The target was the tRNA threonylcarbamoyladenosine biosynthesis protein TsaE from Eubacteriaceae.

Target sequence: MIEKKWESASPEQTLAIGQKIGQALQGASGLIFLTGDLGAGKTKLTQGIVSGLGIDADVTSPTFALINEYGPDAAAVHMDLYRLEDYEELQEIGFEDYLDDGRLILCEWPDLLEDEGFAPILRIDLRRDDAKGETARRITALCEDDSAAERIAAIENKNA

Starting minibinder sequence: QSDSYYVSLLFRAVRAARRSGRDVAETALAAYEEIVENNPDLSPELLARLRRVLYLIERNAPR

Computed backbone of the complex, before any changes:
């Protein structure tokens, strides 16, 4: 188990932290679970991750689109499961195919996947840190997956 | 082409609609109609799945 923690004072710092994570995940496949406070900056972090993967894309929240594909051949897939009612609906929109095809899937509101027993290669939690300011955030990355552990261990804990 | 490829086409249309400010549900429906027109041999099961995906898109769309 590898744990990394950051404090972010701004959306720009959140983006930069995401870039470090994305750089570490270049070439990886599997699930990334994104959790945390509503409005804490999960989309900004995802923009950083997608950028760090080397994908030039305009990352937007998938809340109302369900799925956003980024990069050639959907190299990164960004999902929001909040409004899905059960796993069958997740199957209908193609989740298992993205996973079987070796895509990197960034999943917001992953409860349905956790309930079905899916394990992520990385869990990222974003929380407001209002005591330190309106734009202050705490970001925690937890890796319990042996295949990703070396990648995550190499990430520096401080904002650059 | 796999069944999920056609599902992916619907989501690509939705993403394009959101980027351009077009109506998401209308754009997804238009993409579905184009898929059907250009692929007359799709199974009834795939067509039903695409309609269910359209429903999920509409239910999830703003407004």
């Amino acid at each position: 188990m590898i744990e990394k923690k950051w404090e972010s004072a701004s959306p720009e710092q959140t983006l930069a932290i995401g870039q470090k994570i994305g750089q570490a995940l270049q070439g990886a496949s599997g699930l990334i679970f994104l959790t945390g406070d509503l409005g804490a900056g999960k989309t900004k972090l995802t923009q950083g991750i997608v950028s760090g993967l080397g994908i030039d894309a305009d990352v937007t929240s998938p809340t109302f689109a369900l799925i956003n594909e980024y990069g050639p051949d959907a190299a990164a897939v960004h999902m929001d499961l909040y409004r899905l009612e059960d796993y069958e609906e997740l199957q209908e929109i193609g989740f298992e195919d993205y996973l079987d095809d070796g895509r990197l899937i960034l999943c917001e509101w992953p409860d349905l996947l956790e309930d079905e027993g899916f394990a992520p290669i990385l869990r990222i939690d974003l929380r407001r840190d209002d005591a330190k300011g309106e734009t202050a955030r705490r970001i925690t990355a937890l890796c319990e997956d042996d295949s990703a552990a070396e990648r995550i261990a190499a990430i520096e804990n401080k904002n650059a | 082409q796999s069944d999920s490829y056609y599902v992916s086409l619907l989501f690509r249309a939705v993403r394009a609609a959101r980027r351009s400010g077009r109506d998401v549900a209308e754009t997804a429906l238009a993409a579905y109609e184009e898929i059907v027109e250009n692929n007359p041999d799709l199974s009834p099961e795939l067509l039903a799945r695409l309609r269910r995906v359209l429903y999920l898109i509409e239910r999830n769309a703003p407004r």

All structures and binding outcomes described here were computed, not measured.

## Candidate 1: R59I

R59I replaced an arginine in helix 3 of the starting design, which could not be placed reliably on the target. Once it was made, the binder was predicted to grip more loosely. The candidate's placement was also uncertain, so no contacts explained the result, and the starting sequence remained the working design.

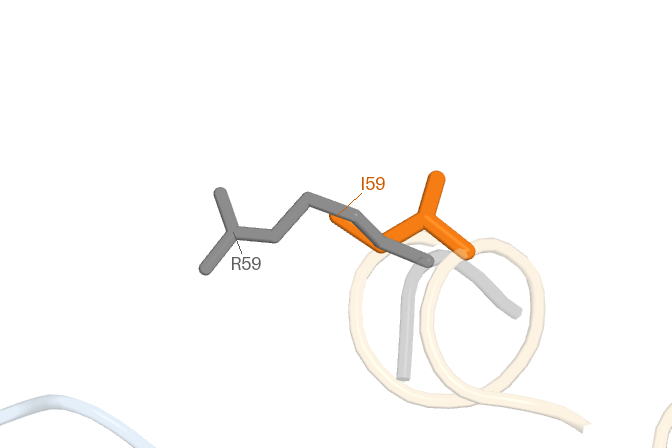
R59I, with the old binder laid onto the new pose, the old side chain gray and the new one orange; target residues, blue in close-ups, are too distant to appear. Throughout, dashed lines are the polar contacts of just the one model drawn; the text goes by what most predictions agree on, which may be fewer bonds.

## Candidate 2: R49H+N60D

R49H+N60D changed two helix 3 residues whose contacts were likewise unresolved. Adding the pair was expected to weaken binding, and it was dropped. No dependable binding mode emerged, and the effects of the two mutations could not be separated.

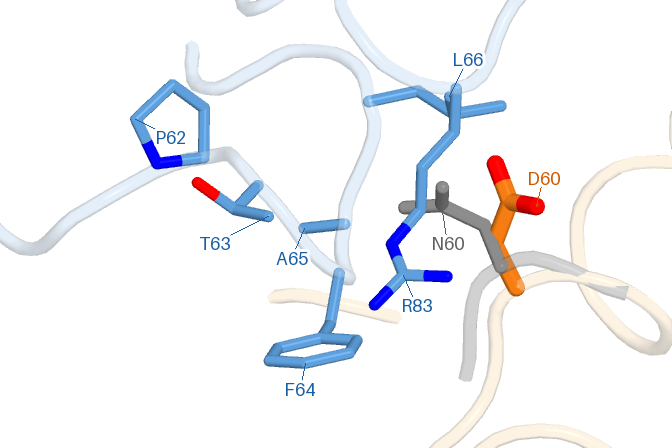
N60D beside target residues P62, T63, F64, A65, L66 and R83.

## Candidate 3: R63P

R63P altered the binder's C-terminal loop residue, which had no assignable partner. With it, the modelled association seemed to improve, and the candidate became the working design. The binder now had a defined position, although its P63 made no lasting contact with the target. Removing a charge or restricting the terminus may have helped indirectly.

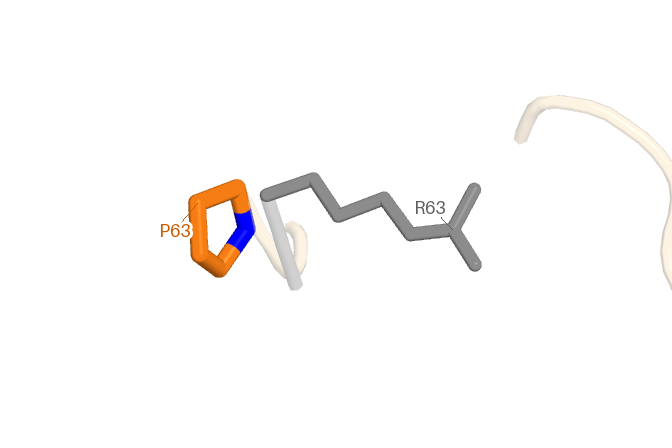
R63P, with no target residue near enough to be drawn.

## Candidate 4: N60Y

N60Y replaced a helix 3 asparagine that hydrogen-bonded to the backbone of target T63 and F64, rested against F64 and L66, and bonded to R83 through its own backbone. Following the mutation, the complex was predicted to be far less stable, so asparagine stayed. The binder could no longer be placed reliably, probably because tyrosine was too bulky and could not reproduce the small amide's hydrogen bonds.

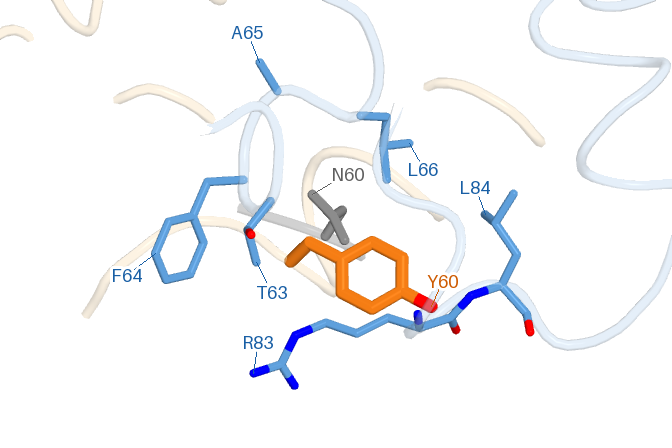
N60Y among target residues T63, F64, A65, L66, R83 and L84.

## Candidate 5: R19E

R19E reversed the charge of a helix 1 residue that only grazed target D58. Once it was made, the binder was predicted to grip much more tightly, and the mutation was kept. E19 itself had no persistent partner, but binder R15 gained a hydrogen bond to the backbone of target E69, and binder R49 settled against target E92. The benefit may have been indirect, perhaps through less repulsion among the arginines of helix 1.

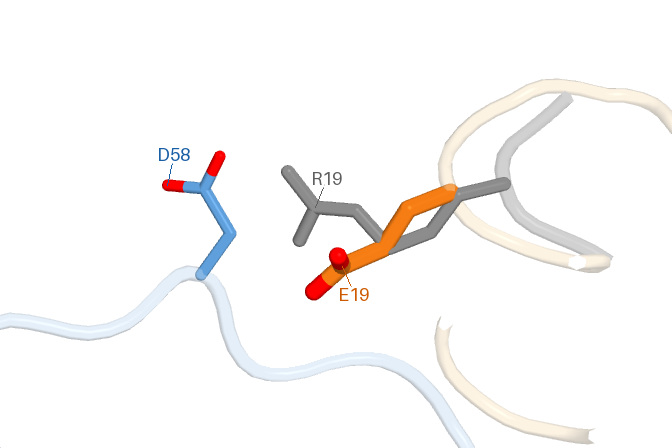
R19E beside target D58.

## Candidate 6: R15I

R15I removed the helix 1 arginine that bonded to the backbone of target E69 and lay against Y70. Adding it was expected to make binding far weaker, and it was discarded. The binding mode became uncertain. A short, branched hydrocarbon presumably lacked both the reach and the hydrogen-bond donors used here.

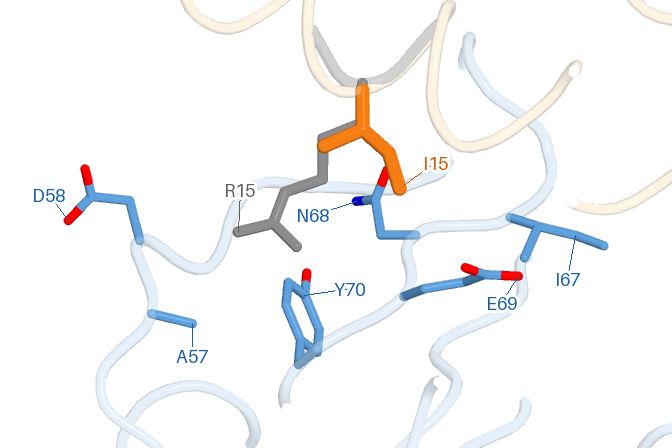
R15I with target residues A57, D58, I67, N68, E69 and Y70.

## Candidate 7: I57Q

I57Q placed a polar side chain in helix 3, where isoleucine had only brushed target L66. With it, the computed association deteriorated sharply, and the working design was unchanged. Glutamine brushed L66 too, and binder N60 gained contact with target R83, but binder V14 lost target A65, while binder R49 lost its contacts with target Q91 and E92. The isoleucine may therefore have supported the arrangement of the binder's helices.

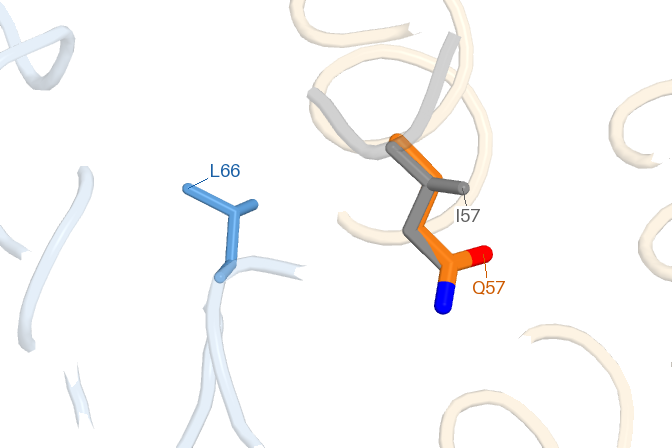
I57Q beside target L66.

## Candidate 8: R15G

R15G deleted the helix 1 side chain that engaged target Y70 and the E69 backbone. Following this change, the complex was predicted to be less stable, and arginine was retained. Glycine made no consistent contact with the target. The penalty was smaller than with isoleucine, but both results suggested that the arginine's long polar reach mattered.

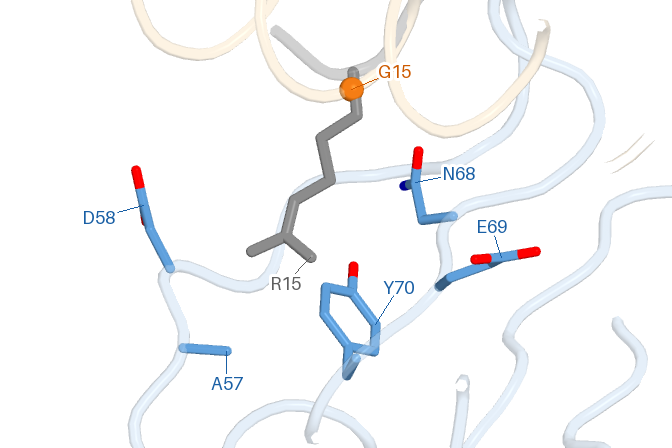
R15G with target residues A57, D58, N68, E69 and Y70.

## Candidate 9: R52Y

R52Y exchanged a helix 3 arginine that lay against target E92 and formed a salt bridge with it. Once it was made, the binder was predicted to grip far more loosely, so it was set aside. No reliable placement remained, plausibly because a neutral ring could not replace the charge pairing.

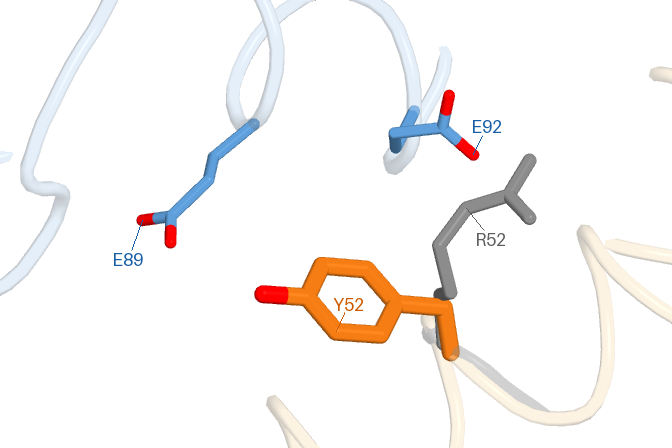
R52Y laid onto the earlier design's pose, with target E89 and E92.

## Candidate 10: R52Q+A61K

R52Q+A61K changed the same partner of target E92, along with a helix 3 alanine at the fringe of target F64. Adding both was expected to weaken binding greatly, and neither was kept. The complex was again poorly defined. Loss of the salt bridge would fit both substitutions at position 52, although a contribution from A61K could not be excluded.

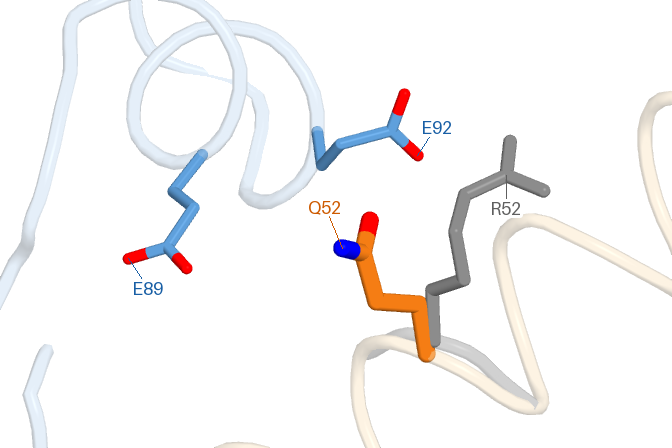
R52Q laid onto the earlier design's pose, with target E89 and E92.

## Candidate 11: V7L

V7L enlarged a helix 1 residue seated against target I93. With it, the modelled association seemed to hold, and the working design kept valine. Leucine made only glancing contacts with target E92, I93, G94 and D97, apparently trading one close contact for a looser spread.

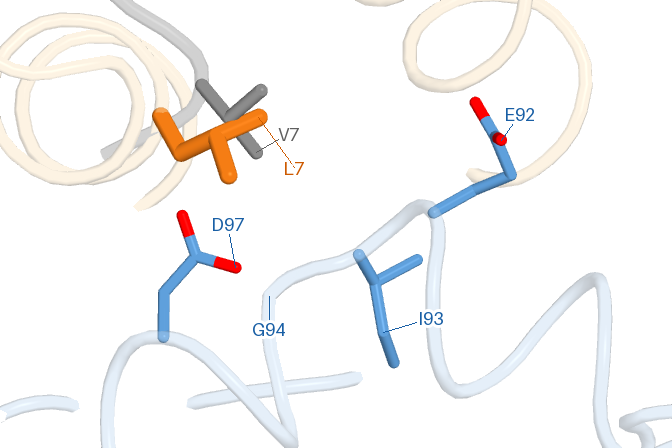
V7L with target residues E92, I93, G94 and D97.

## Candidate 12: R18V

R18V replaced a helix 1 arginine lying across target F64 and A65. Following the mutation, the complex was predicted to be more stable, and valine was carried forward. It covered the same residues, while binder R15 gained contact with target N68 and binder N60 lost its packing against target F64. A compact, uncharged side chain probably suited this nonpolar patch better.

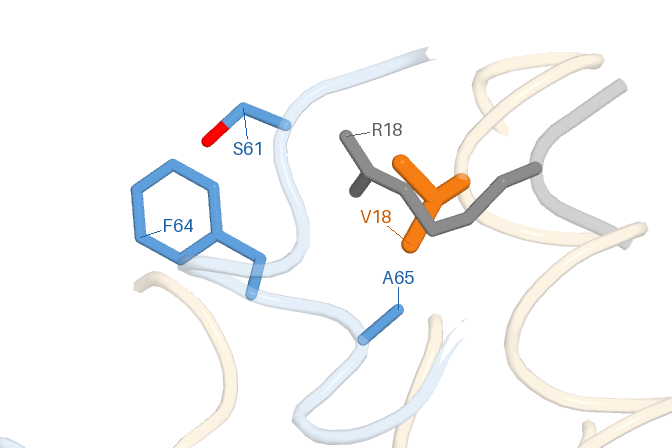
R18V with target residues S61, F64 and A65.

## Candidate 13: L56I+P62E

L56I+P62E altered a helix 3 leucine touching target E89 and a loop proline touching target F64. Once both were made, the binder was predicted to grip more tightly, and they entered the working design. I56 reached target I93 as well as E89. Binder E62 gave up the F64 contact, and both it and binder N60 hydrogen-bonded through their backbones to target R83. Better nonpolar packing, a freer terminal backbone or both could have been responsible.

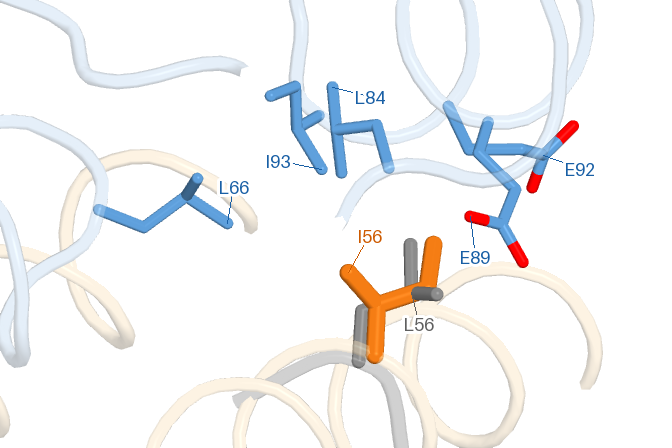
L56I with target residues L66, L84, E89, E92 and I93.

## Candidate 14: S4F+S8Q

S4F+S8Q replaced two helix 1 serines, the first against target D97 and the second just within reach of target E69 and Y98. Adding them was expected to tighten binding, and both were adopted. F4 spread over target G94, D97 and Y98, and Q8 hydrogen-bonded to target E69. Binder R49 gained a salt bridge to target E92, while binder R15 lost a bond to the backbone of target D58. The larger side chains probably bridged gaps left by serine, but neither was tested alone.

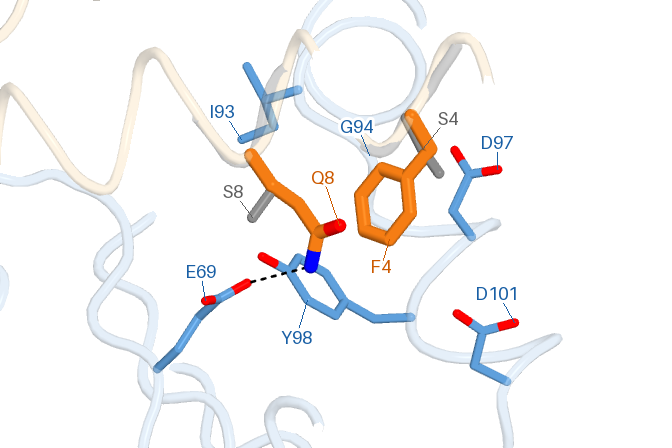
S4F+S8Q with target residues E69, I93, G94, D97, Y98 and D101.

## Candidate 15: R12E+V18I

R12E+V18I changed a helix 1 arginine salt-bridged to target E69 and the valine covering target F64 and A65. With the pair, the predicted association stayed about level, and it was not taken up. I18 covered the same patch, whereas E12 had no regular partner. Binder R15 left target Y70 and the E69 backbone, bonding instead to the I67 backbone and forming a salt bridge with E69, which may have compensated.

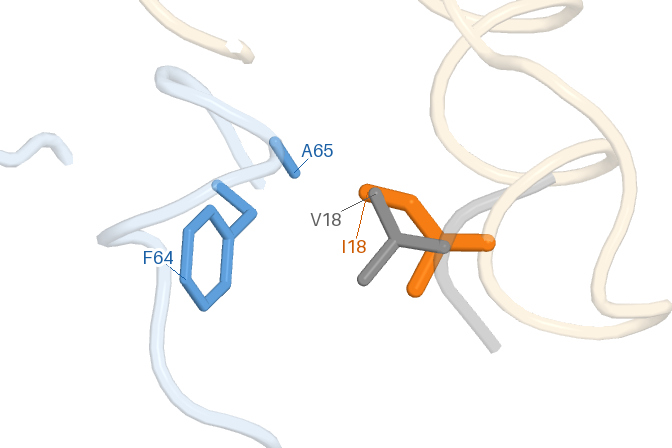
V18I beside target F64 and A65.

## Candidate 16: R49Q

R49Q neutralized a helix 3 arginine that lay against target E92, bonded to the backbone of Q91 and E92, and formed salt bridges with E92 and D97. Following it, the computed complex was much less stable, so arginine remained. Glutamine kept only the bond to the E92 backbone, while binder R15 regained its bond to the backbone of target D58. This acidic site appeared to need a long, positively charged donor.

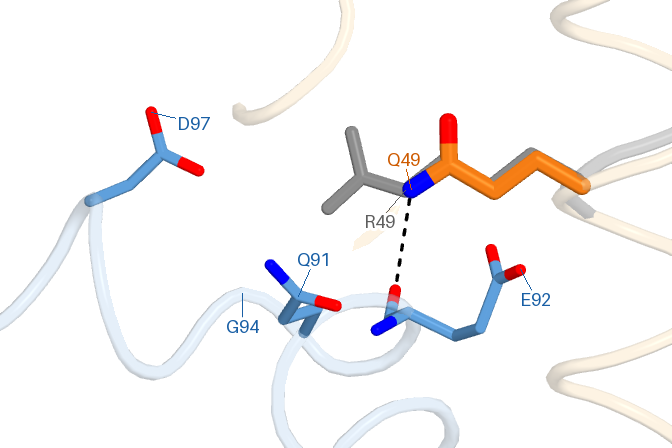
R49Q with target residues Q91, E92, G94 and D97.

## Candidate 17: R12S+I56A

R12S+I56A shortened the helix 1 arginine paired with target E69 and the helix 3 isoleucine against target E89 and I93. Once both were made, the binder was predicted to grip more loosely, and they were rejected. S12 held no lasting contact, A56 only skimmed target E89, and binder R49 lost its salt bridge to target E92. Binder R15 again shifted to pair with target E69. Lost packing at position 56 seemed the likelier cause, since losing R12 had been tolerated in candidate 15, but neither mutation was isolated.

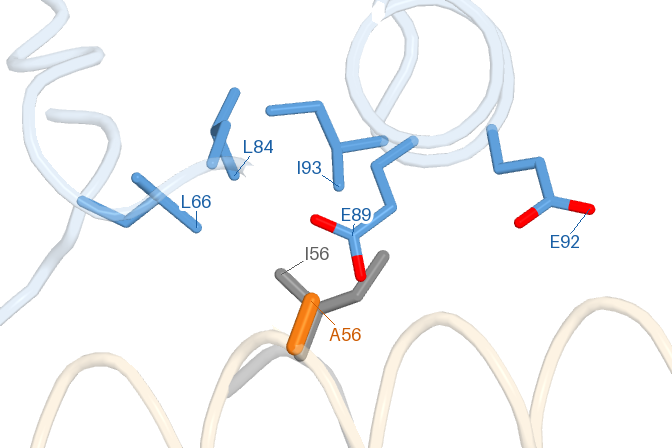
I56A with target residues L66, L84, E89, E92 and I93.

## Candidate 18: V53N

V53N introduced an amide in helix 3, where valine had rested against target E92. Adding it was expected to make binding much weaker, and valine was kept. Asparagine hydrogen-bonded to the E92 backbone, but this probably did not repay the lost nonpolar packing and the cost of removing an amide from water.

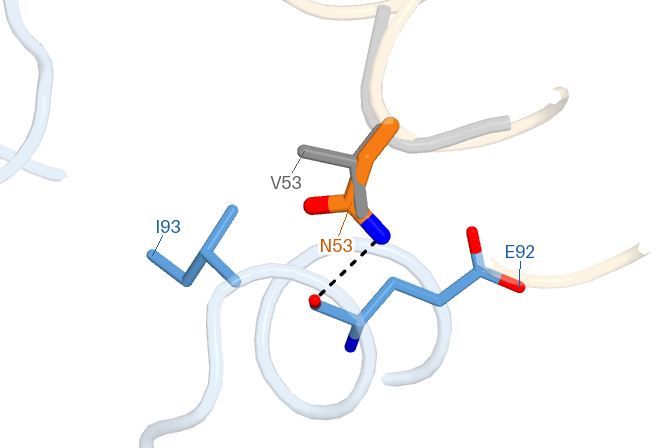
V53N beside target E92 and I93.

## The resulting design and the target's preferences

The best design was candidate 14, which carried S4F+S8Q+R18V+R19E+L56I+P62E+R63P. It had a well-defined modelled interface and was predicted to bind far better than the starting design.

Final sequence: QSDFYYVQLLFRAVRAAVESGRDVAETALAAYEEIVENNPDLSPELLARLRRVLYIIERNAEP

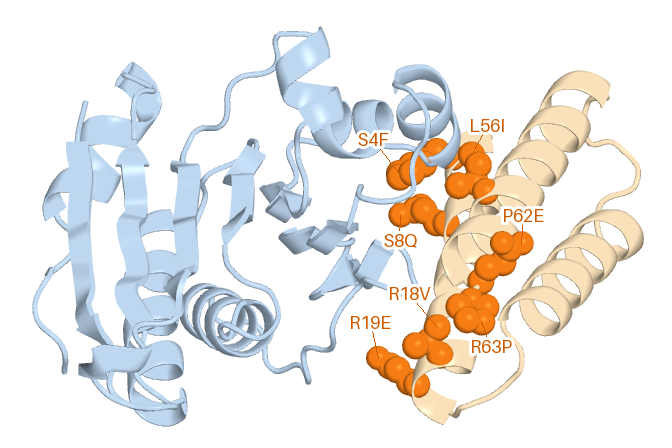
The final complex, with the target pale blue, the binder pale orange and side chains that differ from the start as orange spheres.

On helix 3, the predictions favored arginines at binder positions 49 and 52, facing target E92 and, for R49, D97. Binder R59 formed further salt bridges with target E85 and E89. Branched nonpolar side chains were preferred at 53 and 57, and probably at 56, while position 60 favored asparagine, which bonded to the backbone of target T63 and F64.

On helix 1, the predictions favored arginine at 15, beside target E69 and Y70, and aliphatic residues at 7 and 18, against target I93 and the F64 and A65 patch respectively. Phenylalanine at 4 and glutamine at 8 were favored as a pair. Glutamate was strongly preferred to arginine at 19 and hydrogen-bonded to target T60 in the final model. Binder F11 and V14 also packed against nonpolar target residues but were never varied, and binder R12 appeared replaceable.

The changes to avoid, by these predictions, were removing the binder's charge at 15, 49 or 52, making 53 or 57 polar, and placing a bulky ring at 60.